Student: The target is Trafficking protein particle complex subunit 6B: MADEALFLLLHNELVSGLYKSAEQGEVENGRCITKLENMGFRVGQGLIERFTKDTARFKDELDIMKFICKDFWTTVFKKQIDNLRTNHQGIYVLQDNKFRLLTQMSAGKQYLEHAPKYLAFTCGLIRGGLSNLGIKSIVTAEVSAMPACKFQVMIQKM

The starting minibinder is: KKKKKIKKFIKKFIKKFDKIEKKLEKLAKKNKKNKKKIKKLIKKFRKYKKKLIKLLDDVDNNGDDGDDDILDKVWEILILMAQLVIKIQKLI

Computed backbone of the complex, before any changes:
């Protein structure tokens, strides 16, 4: 289907190709995760540039996070974040109950140990998108229960 | 060796991008509203694919120190192609 989207095909090949072409080891795995996150960062930056041309100004930080959960997520993954929570002190948790990059992995059991590697690009997407909007952040992720995951966004004040 | 792995990496992406290009062309025919915009982006996609093919040739002509430079250029092209794919996705 068109909503399964060409991006999912590209992302799967990026993760698979990167780790197969690199020498395996903890240092090399860390470099691969960093490369994926940086790639996501730059892609997210570029995508937000397009949105800011067509979108009204954001009222506040929460409004930006809602945009990430809805419009941004739909553009990339063809679905929305299922739940957005905040401690009102700059930490946001974005919950995706059926994350599409992990759904492809769940069908192929051989990739279960690689689940964190599939989240790195998306962490970068969020960080890059926020960066283009003038917001510095630290983004981490965890798998809740396959294919569910959570992205924690910590806003850093400049 | 390292060059062999780099060539395999680039070849896999060229093959994947051939498949994606075919899907993009089919989607462009179906989408009358944005047909011109999608075709323009596919043209850009082909341009970056050609750059990957050139980098594949450069692996053989490059010294061992230059392999990391080639990988950096490959990463740049992959970023640009990912952005293009997502932009086309939005138009569809």
């Amino acid at each position: 289907m068109a909503d399964e989207a060409l991006f999912l095909l590209l992302h799967n090949e990026l993760v698979s190709g990167l780790y197969k072409s690199a020498e395996q080891g903890e240092v090399e795995n860390g470099r691969c995760i960093t490369k994926l996150e940086n790639m996501g960062f730059r892609v997210g930056q570029g995508l937000i540039e397009r949105f800011t041309k067509d979108t009204a100004r954001f009222k506040d930080e929460l409004d930006i996070m809602k945009f990430i959960c809805k419009d941004f997520w739909t553009t990339v993954f063809k679905k929305q974040i299922d739940n957005l929570r905040t401690n009102h002190q700059g930490i946001y948790v974005l919950q995706d109950n059926k994350f599409r990059l992990l759904t492809q992995m769940s069908a192929g059991k051989q990739y279960l140990e690689h689940a964190p590697k599939y989240l790195a690009f998306t962490c970068g997407l969020i960080r890059g998108g926020l960066s283009n909007l003038g917001i510095k952040s630290i983004v981490t992720a965890e798998v809740s229960a396959m294919p569910a995951c959570k992205f924690q966004v910590m806003i850093q004040k400049m | 060796k390292k060059k062999k792995k780099i060539k395999k990496f680039i070849k896999k992406f060229i093959k994947k991008f051939d498949k994606i290009e075919k899907k993009l062309e089919k989607l462009a025919k179906k989408n009358k509203k944005n047909k011109k915009k999608i075709k323009k982006l596919i043209k850009k996609f082909r341009k970056y694919k050609k750059k990957l093919i050139k980098l594949l040739d450069d692996v053989d002509n490059n010294g061992d120190d230059g392999d990391d430079d080639i990988l950096d250029k490959v990463w740049e092209i992959l970023i640009l192609m990912a952005q293009l794919v997502i932009k086309i996705q939005k138009l569809i």

Tutor: Every structure and every effect on binding discussed here is a computed prediction rather than a measurement.

Student: What do Lys5Tyr and Met81Arg do in the first round?

Tutor: Together they are predicted to be very harmful. Lys5, in the binder's first helix, only grazes target Ser21 and Glu23, while Met81, in its third helix, brushes target Leu10. The variant has no reliable binding pose, so the contacts cannot show which mutation is responsible. Both are dropped.

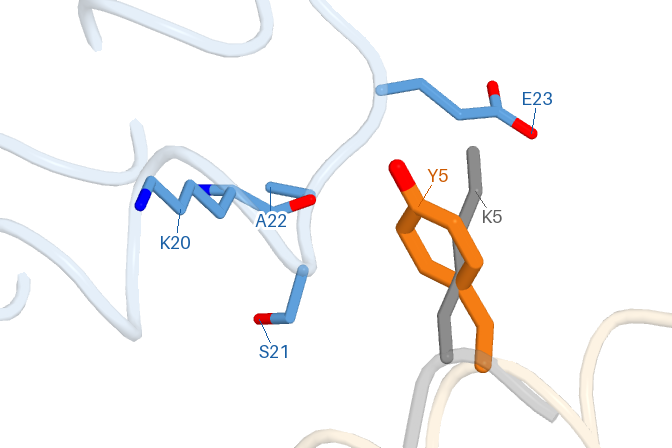
Lys5Tyr is overlaid on the earlier pose near target Ser21 and Glu23, with the old side chain gray, the new one orange and target residues blue. Here and below, any dashes link polar atoms that lie close in one sampled model; the discussion ignores those that don't recur across predictions.

Student: What about Ile86Tyr?

Tutor: Predicted affinity falls sharply. Ile86, in the binder's third helix, rests against target Phe7, Leu47 and Thr75, and with tyrosine no dependable pose emerges. A long ring with a polar tip probably fits this largely hydrophobic spot poorly. Isoleucine stays.

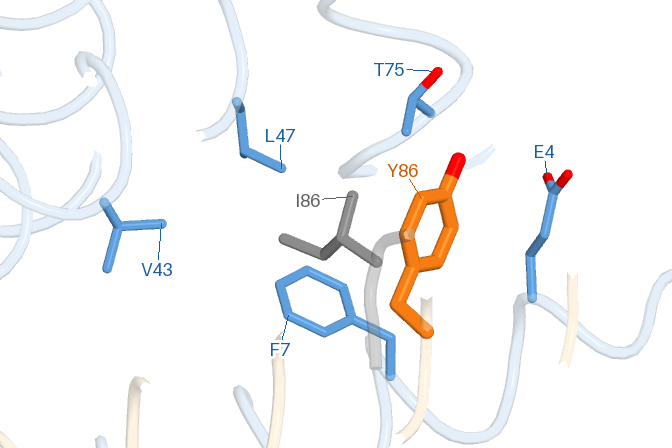
Ile86Tyr is shown with target Phe7, Leu47 and Thr75.

Student: And Lys12Trp with Lys26Arg?

Tutor: The pair is predicted to boost binding, and joins the parent sequence. Binder Lys12 forms a salt bridge with target Glu13 but sits near the like charge of target Lys20. Tryptophan gives up the bridge, removes that repulsion and lies across target Ser16, Gly17 and Lys20. Glycine's lack of a side chain plausibly leaves room for the flat ring. Binder position 26 makes no lasting contact either way, so Trp12 is the likelier contributor, though it is not tested alone.

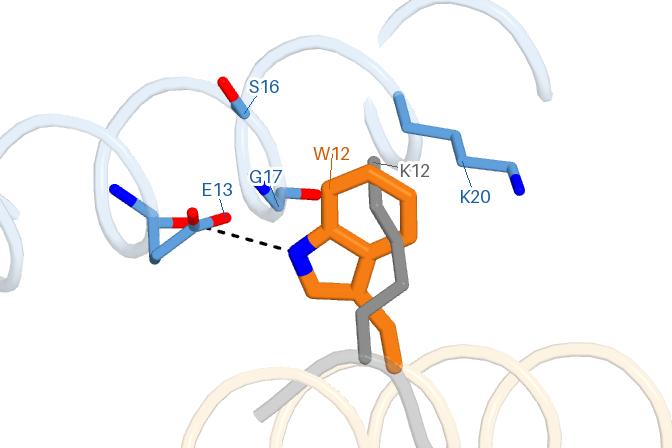
Lys12Trp is shown with target Glu13, Ser16, Gly17 and Lys20.

Student: How does Lys5Phe fare?

Tutor: It underperforms badly in silico and is discarded. In the parent sequence, Lys5 now hydrogen-bonds to the backbone of target Gln24 and lies against Gln24 and Glu26. Phenylalanine cannot make that bond and touches target Ser21 instead. This polar, acidic stretch seems to suit a flexible positive side chain better than a ring, which would also fit the earlier tyrosine result.

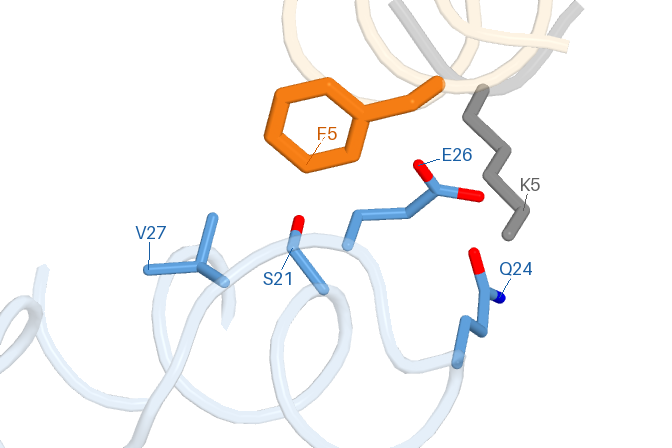
Lys5Phe is shown with target Ser21, Gln24 and Glu26.

Student: What happens with Phe9Trp and Ile88Lys?

Tutor: They are expected to hurt greatly, and neither is kept. Binder Phe9 sits against target Leu18 and Ser21, while binder Ile88 hardly reaches target Leu6. Tryptophan may be too bulky, or lysine may remove useful hydrophobic surface, but the variant yields no trustworthy pose to tell us.

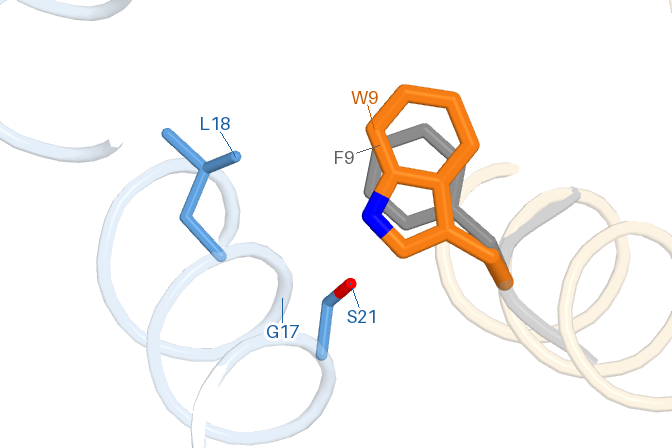
Phe9Trp is overlaid on the earlier pose beside target Gly17, Leu18 and Ser21.

Student: Suppose we take Lys8Arg and Phe17Tyr.

Tutor: These are predicted to be harmless, with no gain, so the parent sequence stands. Either basic residue at binder position 8 only skims target Gln24, with arginine also brushing Glu26. Either ring at position 17 covers target Leu10. Charge and packing are largely preserved, which may explain the tolerance.

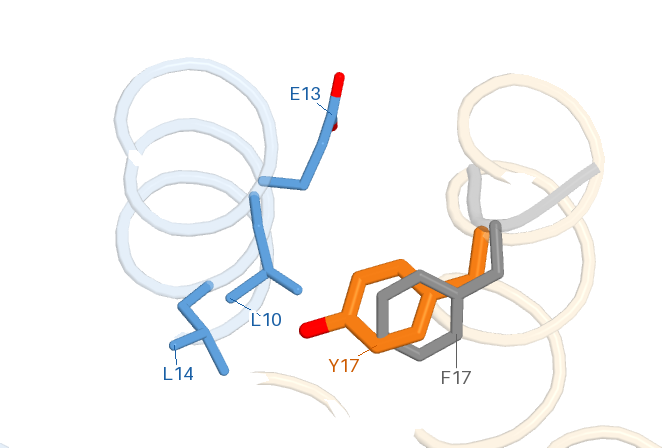
Phe17Tyr is shown with target Leu10, Glu13 and Leu14.

Student: What does Phe13Met do?

Tutor: Predicted affinity rises strongly, and Met13 enters the parent sequence. Phe13, in the binder's first helix, contacts target Leu14 and Gly17, whereas methionine keeps only Leu14. Nearby, binder Lys5 trades target Gln24 for a salt bridge with Glu23, and binder Lys8 hydrogen-bonds to the backbone of target Lys20. One reading is that a slim, flexible hydrophobic side chain lets the helix settle more comfortably.

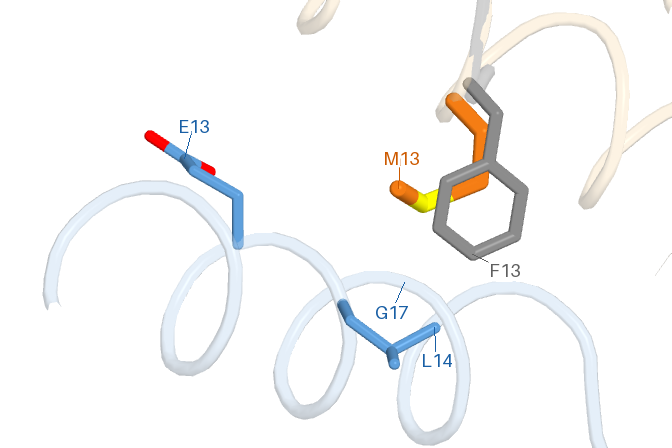
Phe13Met is shown with target Glu13, Leu14 and Gly17.

Student: And Phe9Tyr together with Met13Leu?

Tutor: That combination is predicted to diminish binding severely, so it is set aside. Binder Phe9 by now touches target Leu14, Gly17, Leu18 and Ser21, but tyrosine retains only Gly17. Binder Leu13 scarcely reaches target Leu14, and the new polar links from binder Lys5 and Lys8 disappear. The added hydroxyl, leucine's shorter branched shape, or both could be unseating the helix.

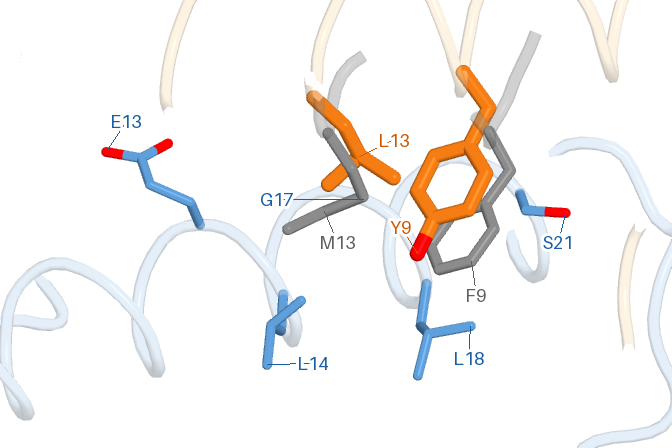
Phe9Tyr and Met13Leu are shown with target Leu14, Gly17, Leu18 and Ser21.

Student: How about Lys87Arg and Gln89Met?

Tutor: They are predicted to be harmful and are not retained. Either residue at binder position 87 lies against the similarly charged target Arg50. Gln89, near the end of the binder's third helix, hydrogen-bonds to the backbone of target Leu6, Phe7, Thr75 and Val76, and its own backbone bonds to target Lys78. Methionine loses all of these and lies against target Asp3, Glu4 and Leu6. Losing the amide is the likelier cause, although the mutations come together.

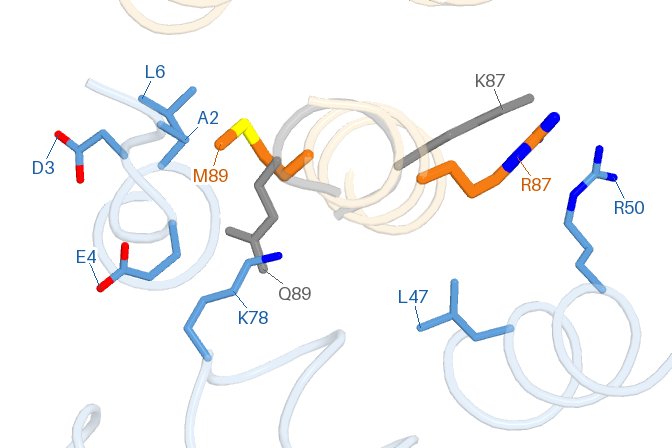
Gln89Met and Lys87Arg are shown with target Asp3, Glu4, Leu6, Arg50 and Lys78.

Student: What comes of Lys16Ser and Leu71Glu?

Tutor: This variant outperforms the parent sequence in silico and replaces it. Binder Ser16 hydrogen-bonds to target Glu13 in place of lysine's salt bridge, while binder Lys19 picks up a bridge to that glutamate. In the binder's third helix, Leu71 has no stable partner, but Glu71 pairs with target Arg31. Both sites have complementary polar chemistry, and the credit cannot be divided.

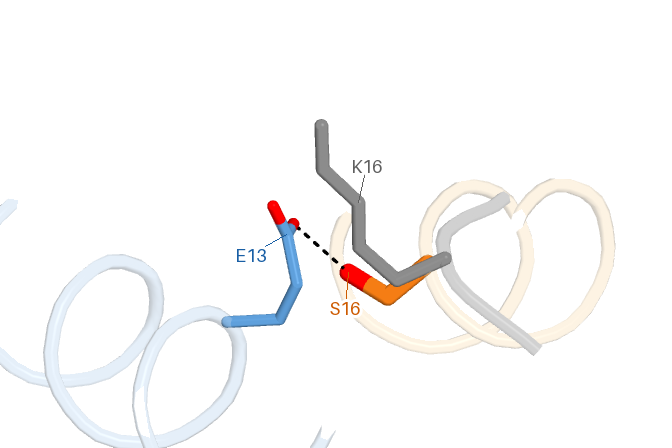
Lys16Ser is shown with target Glu13.

Student: What about Trp75Gln with Ala82Phe?

Tutor: Predicted affinity holds steady, and neither is adopted. Binder Trp75 spans target Leu14, Leu18, Lys35 and Met39, while glutamine keeps just Met39. The bridge from binder Glu71 to target Arg31 also goes. Meanwhile, binder Ala82 makes only glancing contacts, but phenylalanine reaches target Phe7, Leu10, His11, Leu14, Val43 and Phe121. Filling that hollow may offset the lost packing, though neither mutation is seen alone.

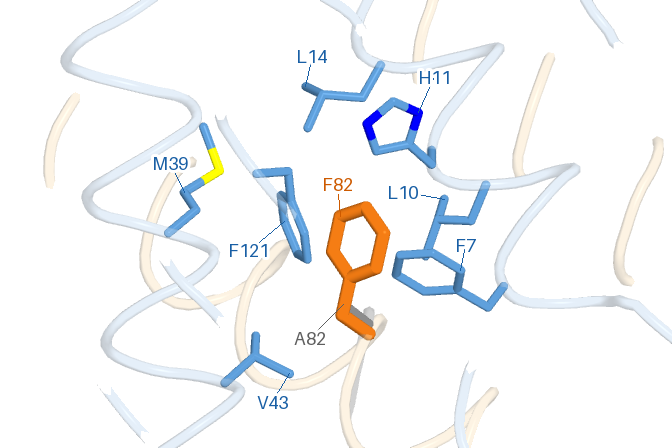
Ala82Phe is shown with target Phe7, Leu10, His11, Leu14, Val43 and Phe121.

Student: And Ile79Val with Gln83Asn?

Tutor: They are expected neither to help nor to hurt, so the parent sequence is unchanged. Binder Val79 keeps isoleucine's contacts with target Met39 and Arg42. Binder Gln83 leans on target Val43, whereas the shorter asparagine just grazes Val43 and Arg50. That packing appears to be dispensable.

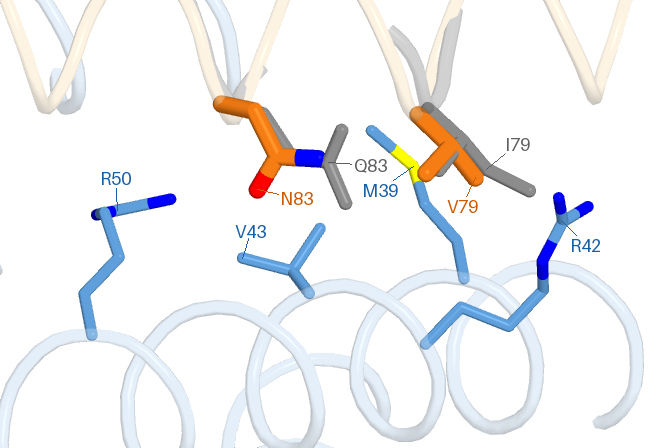
Ile79Val and Gln83Asn are shown with target Met39, Arg42, Val43 and Arg50.

Student: What is the effect of Gln89Trp?

Tutor: Predicted affinity drops steeply, so glutamine stays. Tryptophan lies against target Ala5, Leu6 and Lys78 but loses the hydrogen bonds to the backbone of Phe7, Thr75, Val76 and Lys78. As with methionine, hydrophobic contact seems a poor substitute for an amide that can both donate and accept hydrogen bonds.

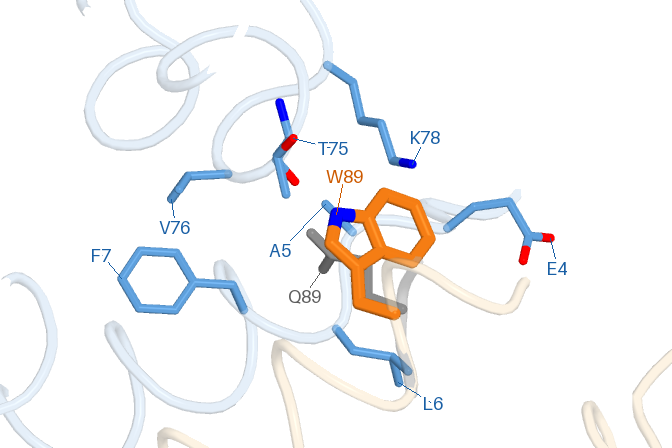
Gln89Trp is shown with target Phe7, Thr75, Val76 and Lys78.

Student: How does Leu78Ile do?

Tutor: It performs on a par with the parent sequence in silico and is not carried forward. Leu78, in the binder's third helix, lightly touches target Leu14 and Met39, and isoleucine sits more firmly against both. The closer contact brings no predicted benefit, suggesting that either hydrophobic shape serves.

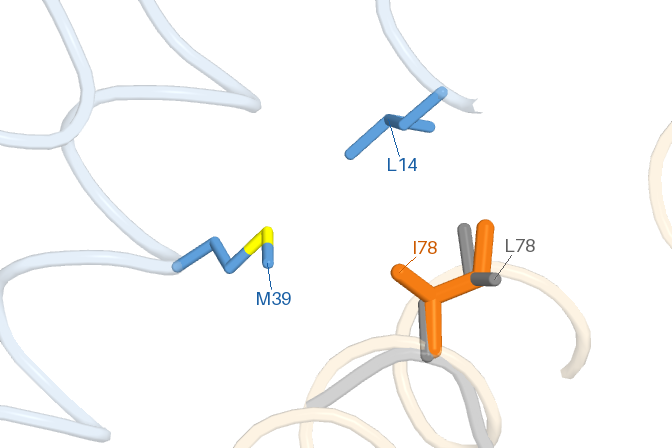
Leu78Ile is shown with target Leu14 and Met39.

Student: What about Met13Lys and Ile20Phe?

Tutor: Together they are predicted to diminish binding greatly, and both are dropped. Binder Lys13 still touches target Leu14, but puts a charge against a hydrophobic surface. Binder Phe20 adds target Leu6 to isoleucine's contacts with Leu9 and Leu10, yet binder Phe9 loses target Leu14 and Gly17. The charge or the extra bulk may be displacing the first helix.

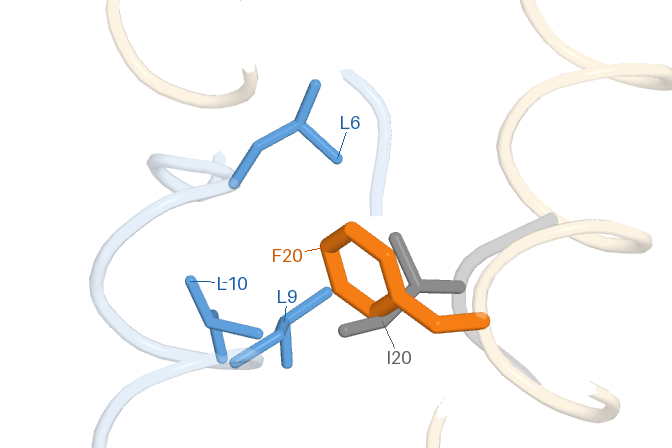
Ile20Phe is shown with target Leu6, Leu9 and Leu10.

Student: And Ile20Val with Ile79Val?

Tutor: These are predicted to be harmless but no better, so both isoleucines remain. Binder Val20 still meets target Leu9 and Leu10, and binder Val79 still meets target Met39 and Arg42. A slightly smaller branched side chain seems sufficient at both sites.

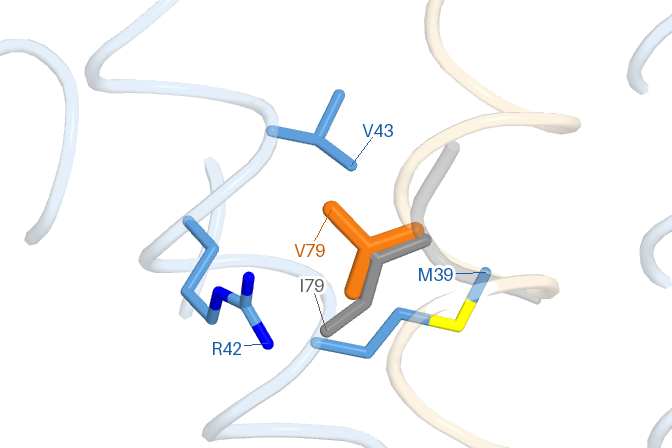
Ile79Val is shown with target Met39, Arg42 and Val43.

Student: What does Lys90Met do?

Tutor: Predicted affinity is essentially unchanged, and lysine is kept. Near the binder's C-terminus, Lys90 just brushes target Lys78, while methionine settles against target Arg50 and Thr75. Packing at this edge of the interface apparently adds little.

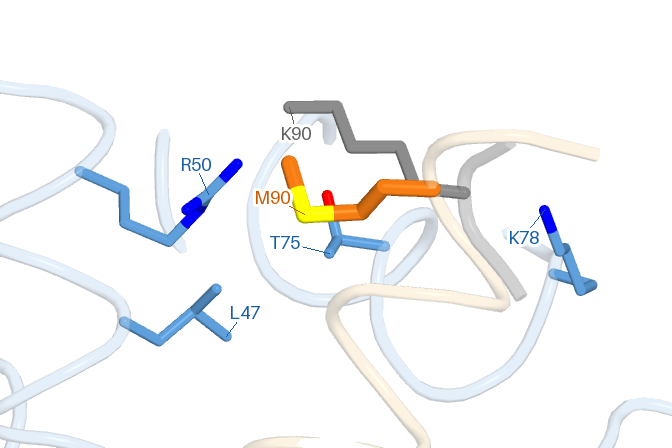
Lys90Met is shown with target Arg50, Thr75 and Lys78.

Student: Which design comes out best overall?

Tutor: The one carrying Lys12Trp, Phe13Met, Lys16Ser, Lys26Arg and Leu71Glu, which is predicted to bind far better than the start, with a confidently modelled interface: KKKKKIKKFIKWMIKSFDKIEKKLERLAKKNKKNKKKIKKLIKKFRKYKKKLIKLLDDVDNNGDDGDDDIEDKVWEILILMAQLVIKIQKLI

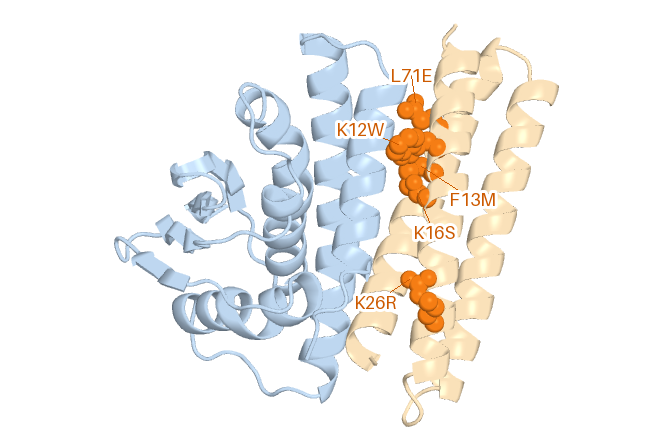
The final complex is shown with the target pale blue, the binder pale orange and side chains that differ from the start as orange spheres.

Student: So what does this target want from a binder?

Tutor: The predictions favor two helices covering a hydrophobic face, with polar partners around its rim. On the binder's first helix, they favor phenylalanine at 9 and flexible methionine at 13 against target Leu14, tryptophan at 12 over target Gly17, a ring at 17 on target Leu10, and isoleucine or valine at 20. On the third helix, Trp75 and a branched residue at 79 cover target Met39, Ile86 fits against target Phe7, and Gln89 supplies an amide for the target's backbone.

At the rim, the favored design pairs binder Lys5 with target Glu23, binder Ser16 and Lys19 with target Glu13, and binder Glu71, Asp72 and Glu76 with target Arg31, Lys35 and Arg42, respectively.

The predictions argue against an aromatic ring at binder position 5, tyrosine at 86 and hydrophobic replacements for Gln89. Larger rings at 9 or 20 and leucine or lysine at 13 are also suspect, though they appear only in paired mutations. Extra contact alone, as at 78 and 90, is not predicted to improve binding.